# Side-chain swaps in a nanobody directed at an ArsR family regulator

The target is an ArsR family transcriptional regulator from Murinocardiopsis flavida, or possibly one domain of it: MIFMLTSEQRLSAIHRLGRALADPTRCRLLLALLDGPGYPAQLADDLGLTRQNVSNHLACLRECGLVGTSARGRQVSYALVDDSLAHALNDLLRVVWGTAAEHVPPGETVPVAPS

The starting binder is a nanobody (VHH) of 126 residues: QVQLVESGGGLVQAGGSLRLSCAASGRTISNYRVGWFRQAQGKEREFVATISPRRDVTYYTNSVKGRFTISRDDATNTVYLQMNSLKPEDTAIYYCAAVSYKDVVIWDIPRSYDYWGQGTQVTVSS

This is the structural model for those sequences.
């Protein structure tokens, strides 16, 4: 990773991440991978999605540079590309959760992160 | 409910090592996300390390990466924090915390964790 990105390179990187995160299914997959690598079949079962749908979104995430693959015999597992992405996703949840908590209308509560 | 008891703290010279233990009772710790937090005098409790249930995925705060290792031993129902290359700035009360995990949680804020130990003091002299 080069440490001196131009303004255009920074905008392009953020925009690409934004496009990847705009789809709810891709978000669910990324969040599931926070707890370790997964196979398309297992991720599909866990999330209540078809295997083809999960595989298509994982391929998209791989093309965006957010997930990587490892061969395990005849199966391919997917994982977040590195720990920096995992921390970034966790930080995004913290920011969004904190902002939602501060704008709770009277008589309502902010949904609590799953415990 | 799960009860957590930390041990292994103490006084150590800079550059030294300590291993903290978080012994769990009441429930099998392997089904919980476990985190270590620390609180230096006059400061807020801060995240140190976490280990996920089942697959043992670990995350660390940047200041301890490469020096600290969190691990779990299901046979003894215990989570460990191996702390190497200790620095004076690591001096704090260390707490272990756990949460029953069914969905994604924000692992590095104390509010995410339901169960807490009493803490164990770690003091690193220069």
């Amino acid at each position: 990773m080069i440490f001196m990105l131009t303004s255009e390179q920074r905008l392009s990187a953020i925009h690409r991440l934004g496009r990847a995160l705009a789809d709810p299914t891709r978000c669910r997959l990324l969040l599931a991978l926070l707890d370790g690598p997964g196979y398309p079949a297992q991720l599909a079962d866990d999330l209540g999605l078809t295997r083809q749908n999960v595989s298509n979104h994982l391929a998209c995430l791989r093309e965006c540079g957010l997930v990587g693959t490892s061969a395990r015999g005849r199966q391919v597992s997917y994982a977040l590309v590195d720990d920096s992405l995992a921390h970034a996703l966790n930080d995004l949840l913290r920011v969004v959760w904190g902002t939602a908590a501060e704008h709770v209308p009277p008589g309502e509560t902010v949904p609590v992160a799953p415990s | 409910q799960v009860q957590l008891v930390e041990s292994g703290g103490g006084l150590v010279q800079a550059g030294g090592s300590l291993r903290l233990s978080c012994a769990a009772s009441g429930r099998t710790i392997s089904n919980y996300r476990v985190g270590w937090f620390r609180q230096a005098q006059g400061k807020e409790r801060e995240f140190v390390a976490t280990i996920s249930p089942r697959r043992d995925v670990t995350y660390y705060t940047n200041s301890v990466k490469g020096r600290f290792t969190i691990s779990r031993d299901d046979a003894t129902n215990t989570v460990y924090l191996q702390m190497n290359s200790l620095k004076p700035e690591d001096t704090a009360i260390y707490y272990c915390a756990a949460v029953s995990y069914k969905d994604v949680v924000i692992w590095d804020i104390p509010r995410s964790y339901d169960y807490w130990g009493q803490g164990t003091q770690v003091t690193v002299s220069s």

Residues are numbered sequentially along each chain, without an antibody numbering scheme. The starting nanobody spans two patches of the target. At one, binder R33 of CDR1 and S52 and V57 of CDR2 gather around target D35, where a helix gives way to a loop. At the other, binder residues 106 to 109 of CDR3 lie along a helical stretch bearing target A86, H87, N90, L93, R94 and W97. Binder Y59 reaches both patches.

All structures and changes in binding described here are computed, not measured. Each round alters the best design so far, called the reference, and is compared with it.

## Round 1: V99S

Binder V99, in CDR3, has no persistent contact with the target. With serine in its place, predicted affinity is essentially unchanged, and the starting design remains the reference.

S99 makes no lasting contact either, but the pose shifts. Binder W107 gains a hydrogen bond to target N90, while some packing against target L31, L34 and H87 is lost. These changes may offset one another.

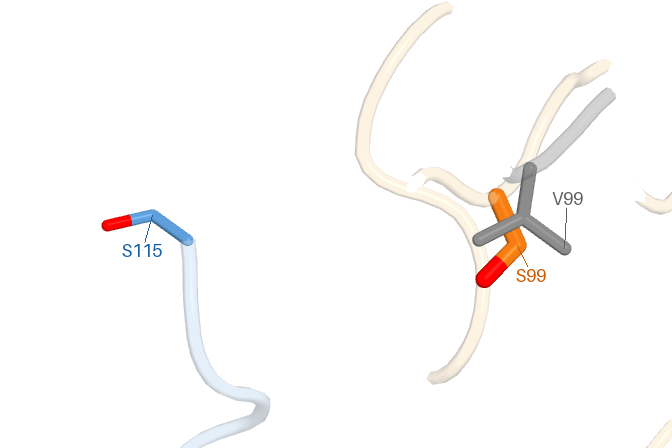
V99S is shown near target S115, with the old side chain in gray, the new one in orange and the target in blue. Dashes in these pictures mark polar contacts in a single prediction; the text counts only contacts that most of the models share.

## Round 2: R33H+V105Y

Binder R33 forms a salt bridge with target D35, and V105, in CDR3, grazes target N90. The modelled interface deteriorates, and neither swap is kept.

The variant cannot be placed reliably on the target, so its contacts are unknown. Histidine is shorter than arginine and mostly uncharged, which could cost the salt bridge, but the bulk of the new tyrosine may equally be responsible.

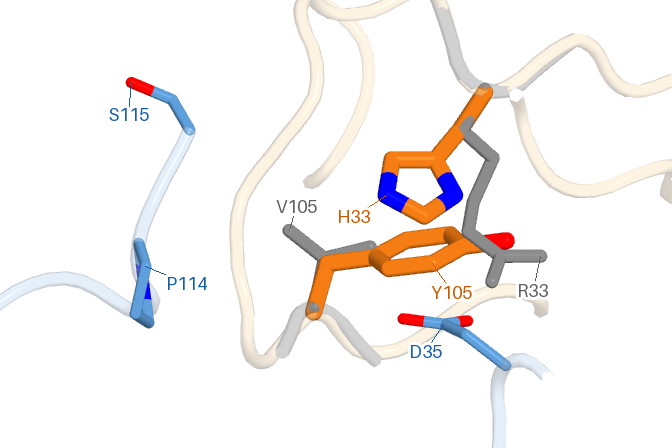
R33H+V105Y is laid onto the earlier design's pose, beside target D35, P114 and S115.

## Round 3: V57A

In CDR2, binder V57 rests against target D35 and G36. Predicted affinity is much higher with alanine, and the variant becomes the reference.

A57 still lies against target D35, and their backbones now share a hydrogen bond. Binder S52 also bonds to that residue's backbone, while binder R55 settles against it and bonds to the backbone of target A32. The branched valine probably held CDR2 away from the end of the helix, whose exposed main-chain groups a smaller residue lets it reach.

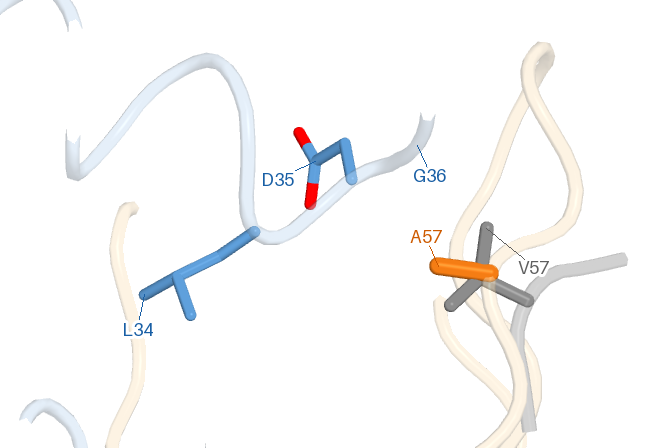
V57A is shown with target L34, D35 and G36.

## Round 4: R55Q+W107R

In the reference, binder R55 hydrogen-bonds to the backbone of target A32, G36 and P37, lies against D35 and G36, and forms a salt bridge with D46. Binder W107 covers target L34, A86, H87 and N90, and its backbone bonds to N90. The pair of swaps lowers predicted affinity and is dropped.

The nanobody adopts a different pose, with Q55 bonding only to the backbone of target P37 and R107 only to target N90. Glutamine lacks arginine's charge and reach, and arginine lacks tryptophan's broad ring, so either loss could account for the result.

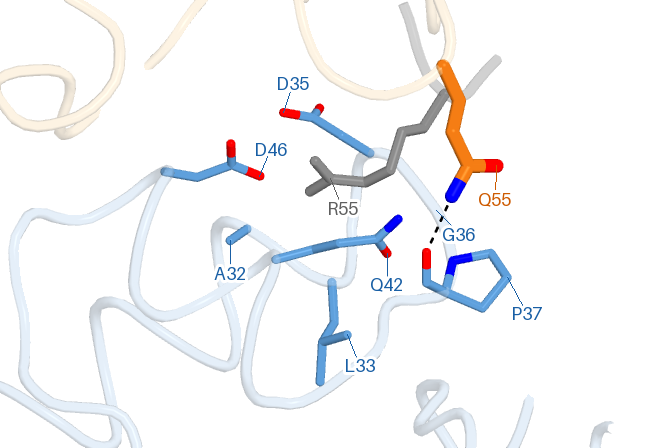
R55Q is shown among target A32, D35, G36, P37 and D46.

## Round 5: Y59T+D103E

Binder Y59, in CDR2, hydrogen-bonds to the backbone of target L34 and contacts L34, A86 and H87. Binder D103, in CDR3, has no regular partner. The modelled interface deteriorates sharply, and the reference stands.

T59 retains only target H87, and E103 brushes target G107 and E108. As the pose shifts, the backbone bond between binder A57 and target D35 disappears. Removing a ring that spans both patches is a plausible cause, although the swaps are not tested separately.

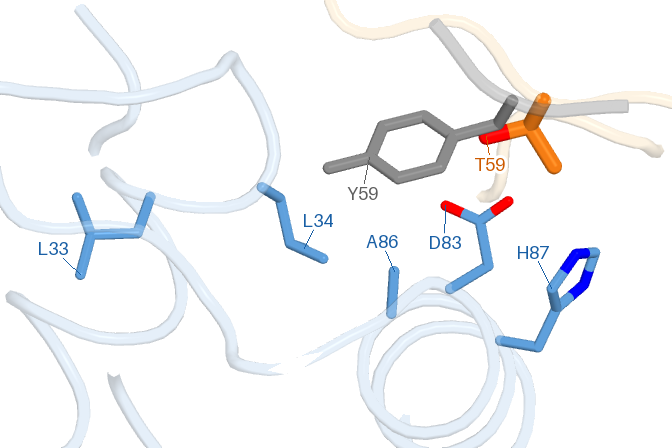
Y59T is shown with target L34, D83, A86 and H87.

## Round 6: Y101W

Binder Y101 lies in CDR3 and makes no sustained contact with the target. Tryptophan leaves predicted affinity about where it was, so the swap is not adopted.

Although the pose shifts, W101 also finds no partner. In this arrangement the larger ring appears to have nothing to rest on.

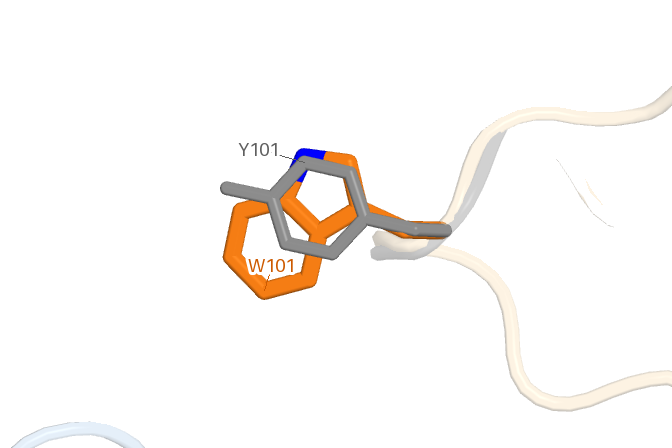
Y101W is shown with the old binder laid onto the new pose and no target residue near enough to draw.

## Round 7: D103Y+R111S

Both swaps fall in CDR3, where binder D103 has no stable contact and R111 just reaches target W97. The modelled interface is neither better nor worse overall, and the reference is retained.

In a shifted pose, Y103 skims target V104 and P106, and S111 hydrogen-bonds to target E102. Such peripheral contacts probably add little, since an exposed hydrogen bond largely replaces one made with water.

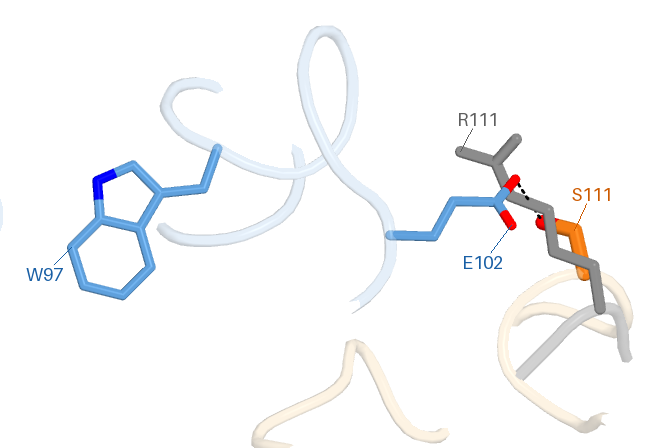
R111S is shown with target W97 and E102.

## Round 8: R55S+T58F

Binder R55 ties CDR2 to the target backbone at A32, G36 and P37 and to the charge of target D46, whereas binder T58 has no consistent contact. Predicted affinity is lower, and both swaps are discarded.

S55 no longer engages the target, and F58 only grazes target D83. The pose shifts, and binder A57 loses its backbone bond to target D35. Together with round 4, this suggests that the long, charged arginine matters, though neither round changes it alone.

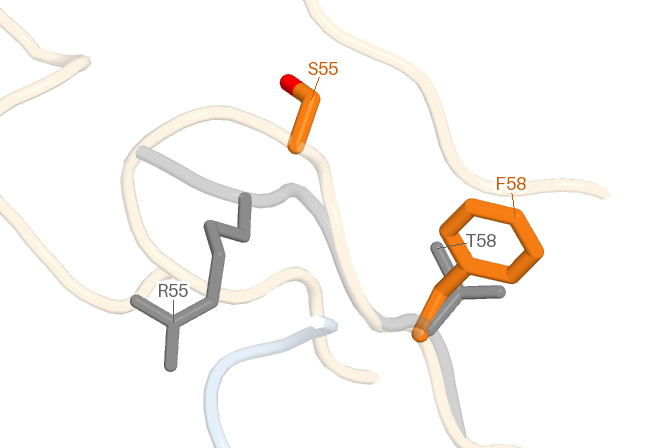
R55S+T58F is shown with the old binder laid onto the new pose and no target residue within drawing range.

## Round 9: S52A+Y59F

Each swap removes a hydroxyl from CDR2. Binder S52 contacts target D35 and bonds to its backbone, while binder Y59 bonds to the backbone of target L34 and leans on L34, A86 and H87. The modelled interface improves, and both swaps enter the reference.

The hydrogen bonds at both positions are gone. A52 stays against target D35, F59 rests on target A86, and a shift in pose brings binder P53 against target D35. The hydroxyls may have contributed less than it cost to strip them of water, but the gain cannot be assigned to either swap.

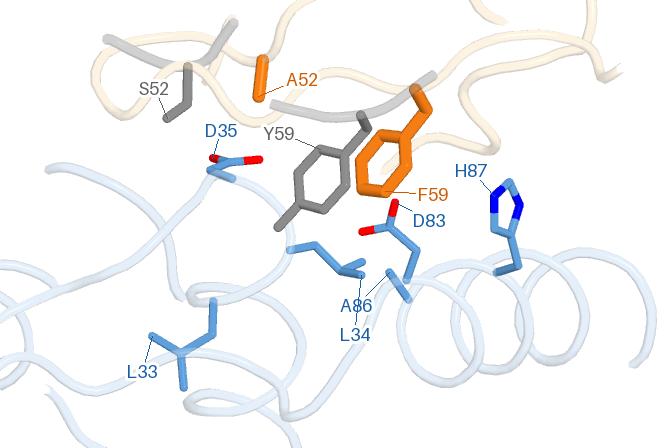
S52A+Y59F is shown with target L34, D35, A86 and H87.

## Round 10: W107R+D114N

Binder W107 now lies across target A86, H87 and N90, with its backbone bonded to N90. Binder D114, also in CDR3, has no lasting contact. This variant has lower predicted affinity and is set aside.

R107 makes only glancing contact with target L34 and N90. In the shifted pose, binder R54 reaches target Q42 and D45, and binder F59 meets target D35. However, binder P53 leaves target D35, and binder R55 loses its salt bridge to target D46. Both variants containing W107R fare worse, which points to a need for the ring without isolating it.

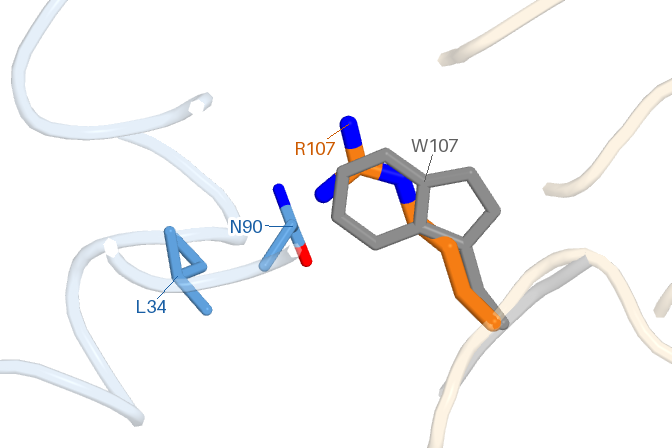
W107R is shown near target L34 and N90, with the old binder laid onto the new pose.

## Round 11: Y101W

The swap from round 6 returns on a reference that now carries S52A+Y59F, in which binder Y101 still lacks a steady partner. Predicted affinity is higher, and the variant takes over as the reference.

The pose shifts, and W101 lies against target D46. The intervening CDR2 swaps have probably repositioned the nanobody enough for the larger ring to reach. A swap that is neutral in one background can therefore help in another.

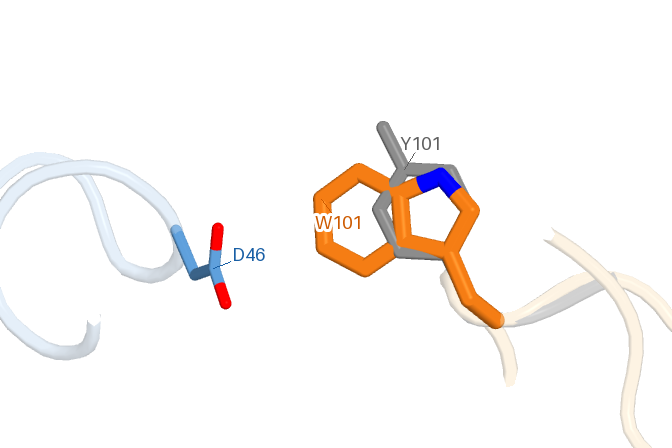
Y101W is shown beside target D46, with the old binder laid onto the new pose.

## Round 12: A52Y

Binder A52 sits directly against target D35. With tyrosine there, the modelled interface deteriorates markedly, and alanine is kept.

Y52 touches target L34 and D35, but the pose shifts. Target D35 loses its salt bridge with binder R33 and its contact with binder P53, pairing with binder R55 instead. Since serine and alanine both fit here, the ring probably crowds a tight space.

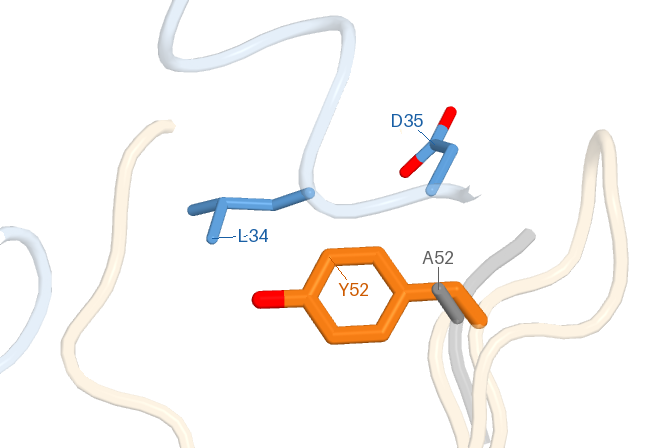
A52Y is shown with target L34 and D35.

## Round 13: R33K

This swap replaces the CDR1 arginine that pairs with target D35. Predicted affinity holds roughly level, and the reference keeps R33.

K33 preserves the salt bridge, and binder I109 gains contact with target R94. A long, positively charged side chain seems sufficient, which is consistent with the poorer result of the histidine-containing variant in round 2.

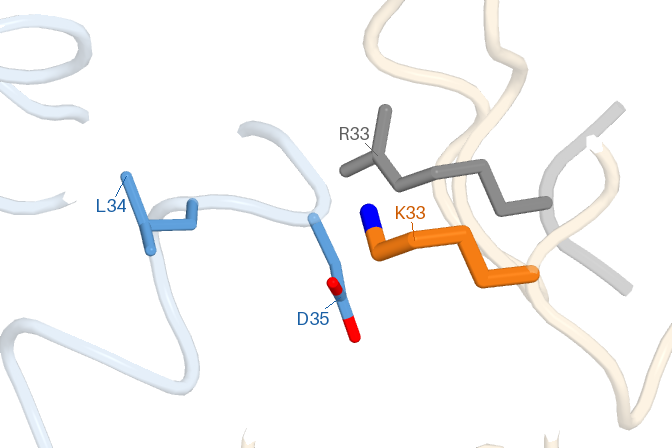
R33K is shown next to target L34 and D35.

## Round 14: R54Y+D108S

Binder R54, in CDR2, forms a salt bridge with target D46. Binder D108, in CDR3, forms another with target R94 and hydrogen-bonds to target N90. Predicted affinity is far lower after these swaps, and neither is carried forward.

S108 keeps the bond to target N90, but Y54 has no stable contact, and both salt bridges vanish. The pose shifts, separating binder P53 from target D35 and binder W107 from target H87. Losing charge pairing at both patches may explain the size of the drop, though each swap's share is unknown.

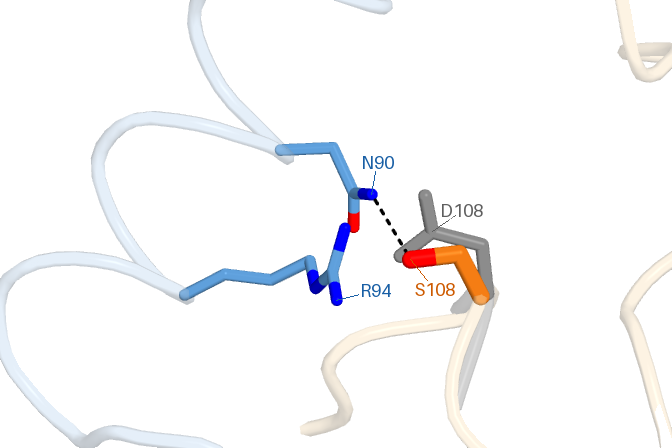
D108S is shown with target N90 and R94, with the old binder laid onto the new pose.

## Round 15: W101L

Binder W101 rests its ring on target D46. Leucine causes the modelled interface to deteriorate, so tryptophan stays.

L101 makes no persistent contact, binder P53 parts from target D35, and binder D108 comes near the like charge of target D91. Leucine, like tyrosine before it, apparently lacks the surface needed to engage target D46.

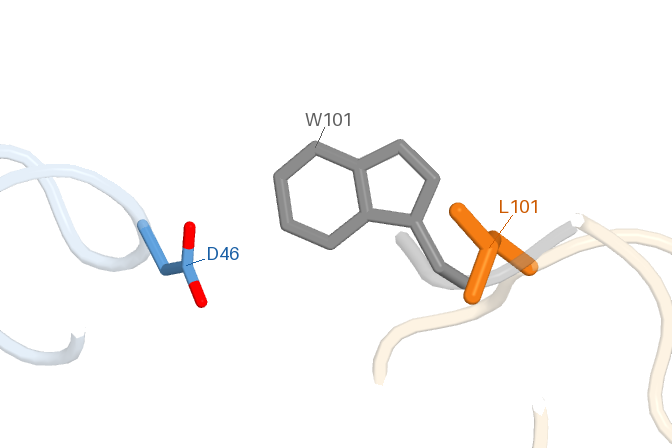
W101L is shown beside target D46.

## The resulting design

The best design is the reference from round 11, which carries S52A+V57A+Y59F+Y101W. Its predicted affinity is much higher than that of the starting nanobody, and its interface is modelled with confidence.

Its sequence is: QVQLVESGGGLVQAGGSLRLSCAASGRTISNYRVGWFRQAQGKEREFVATIAPRRDATFYTNSVKGRFTISRDDATNTVYLQMNSLKPEDTAIYYCAAVSWKDVVIWDIPRSYDYWGQGTQVTVSS

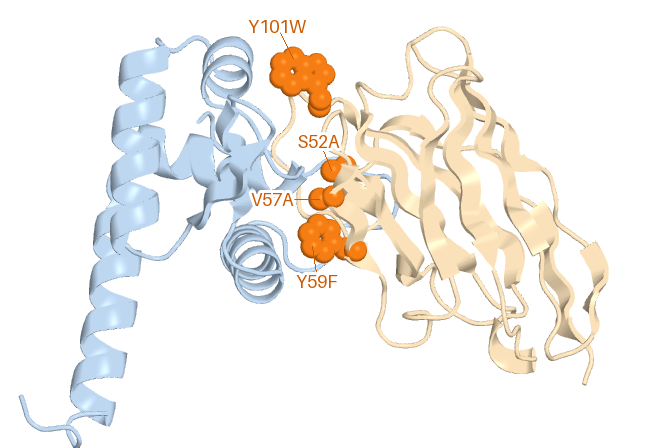
The whole complex is shown with the target in pale blue, the binder in pale orange and the side chains that differ from the start as orange spheres.

## What the target asks of a binder

The predictions favor a close approach to target D35. Small side chains at binder positions 52 and 57 suit this patch, where binder P53 packs and the backbones of binder D56 and A57 bond to the target's main chain. Positive charge surrounds them: arginine or lysine at binder position 33 for target D35, and arginines at 54 and 55 for target D46, with R55 also holding the target backbone. An aromatic ring is favored at binder position 59, where the hydroxyl appears dispensable, and tryptophan helps at 101 once S52A+Y59F is present.

Along the other helical stretch, the favored design places binder V104 and I106 against target L93, binder I106 and R111 against target W97, and binder W107 across target H87 and N90. The acidic binder D108 pairs with target R94.

The predictions argue against bulk at binder positions 52 and 57 and against a smaller residue at 101. With less certainty, because the evidence comes from paired swaps, they also disfavor removing the charges at binder positions 33, 54, 55 and 108 or the rings at 59 and 107.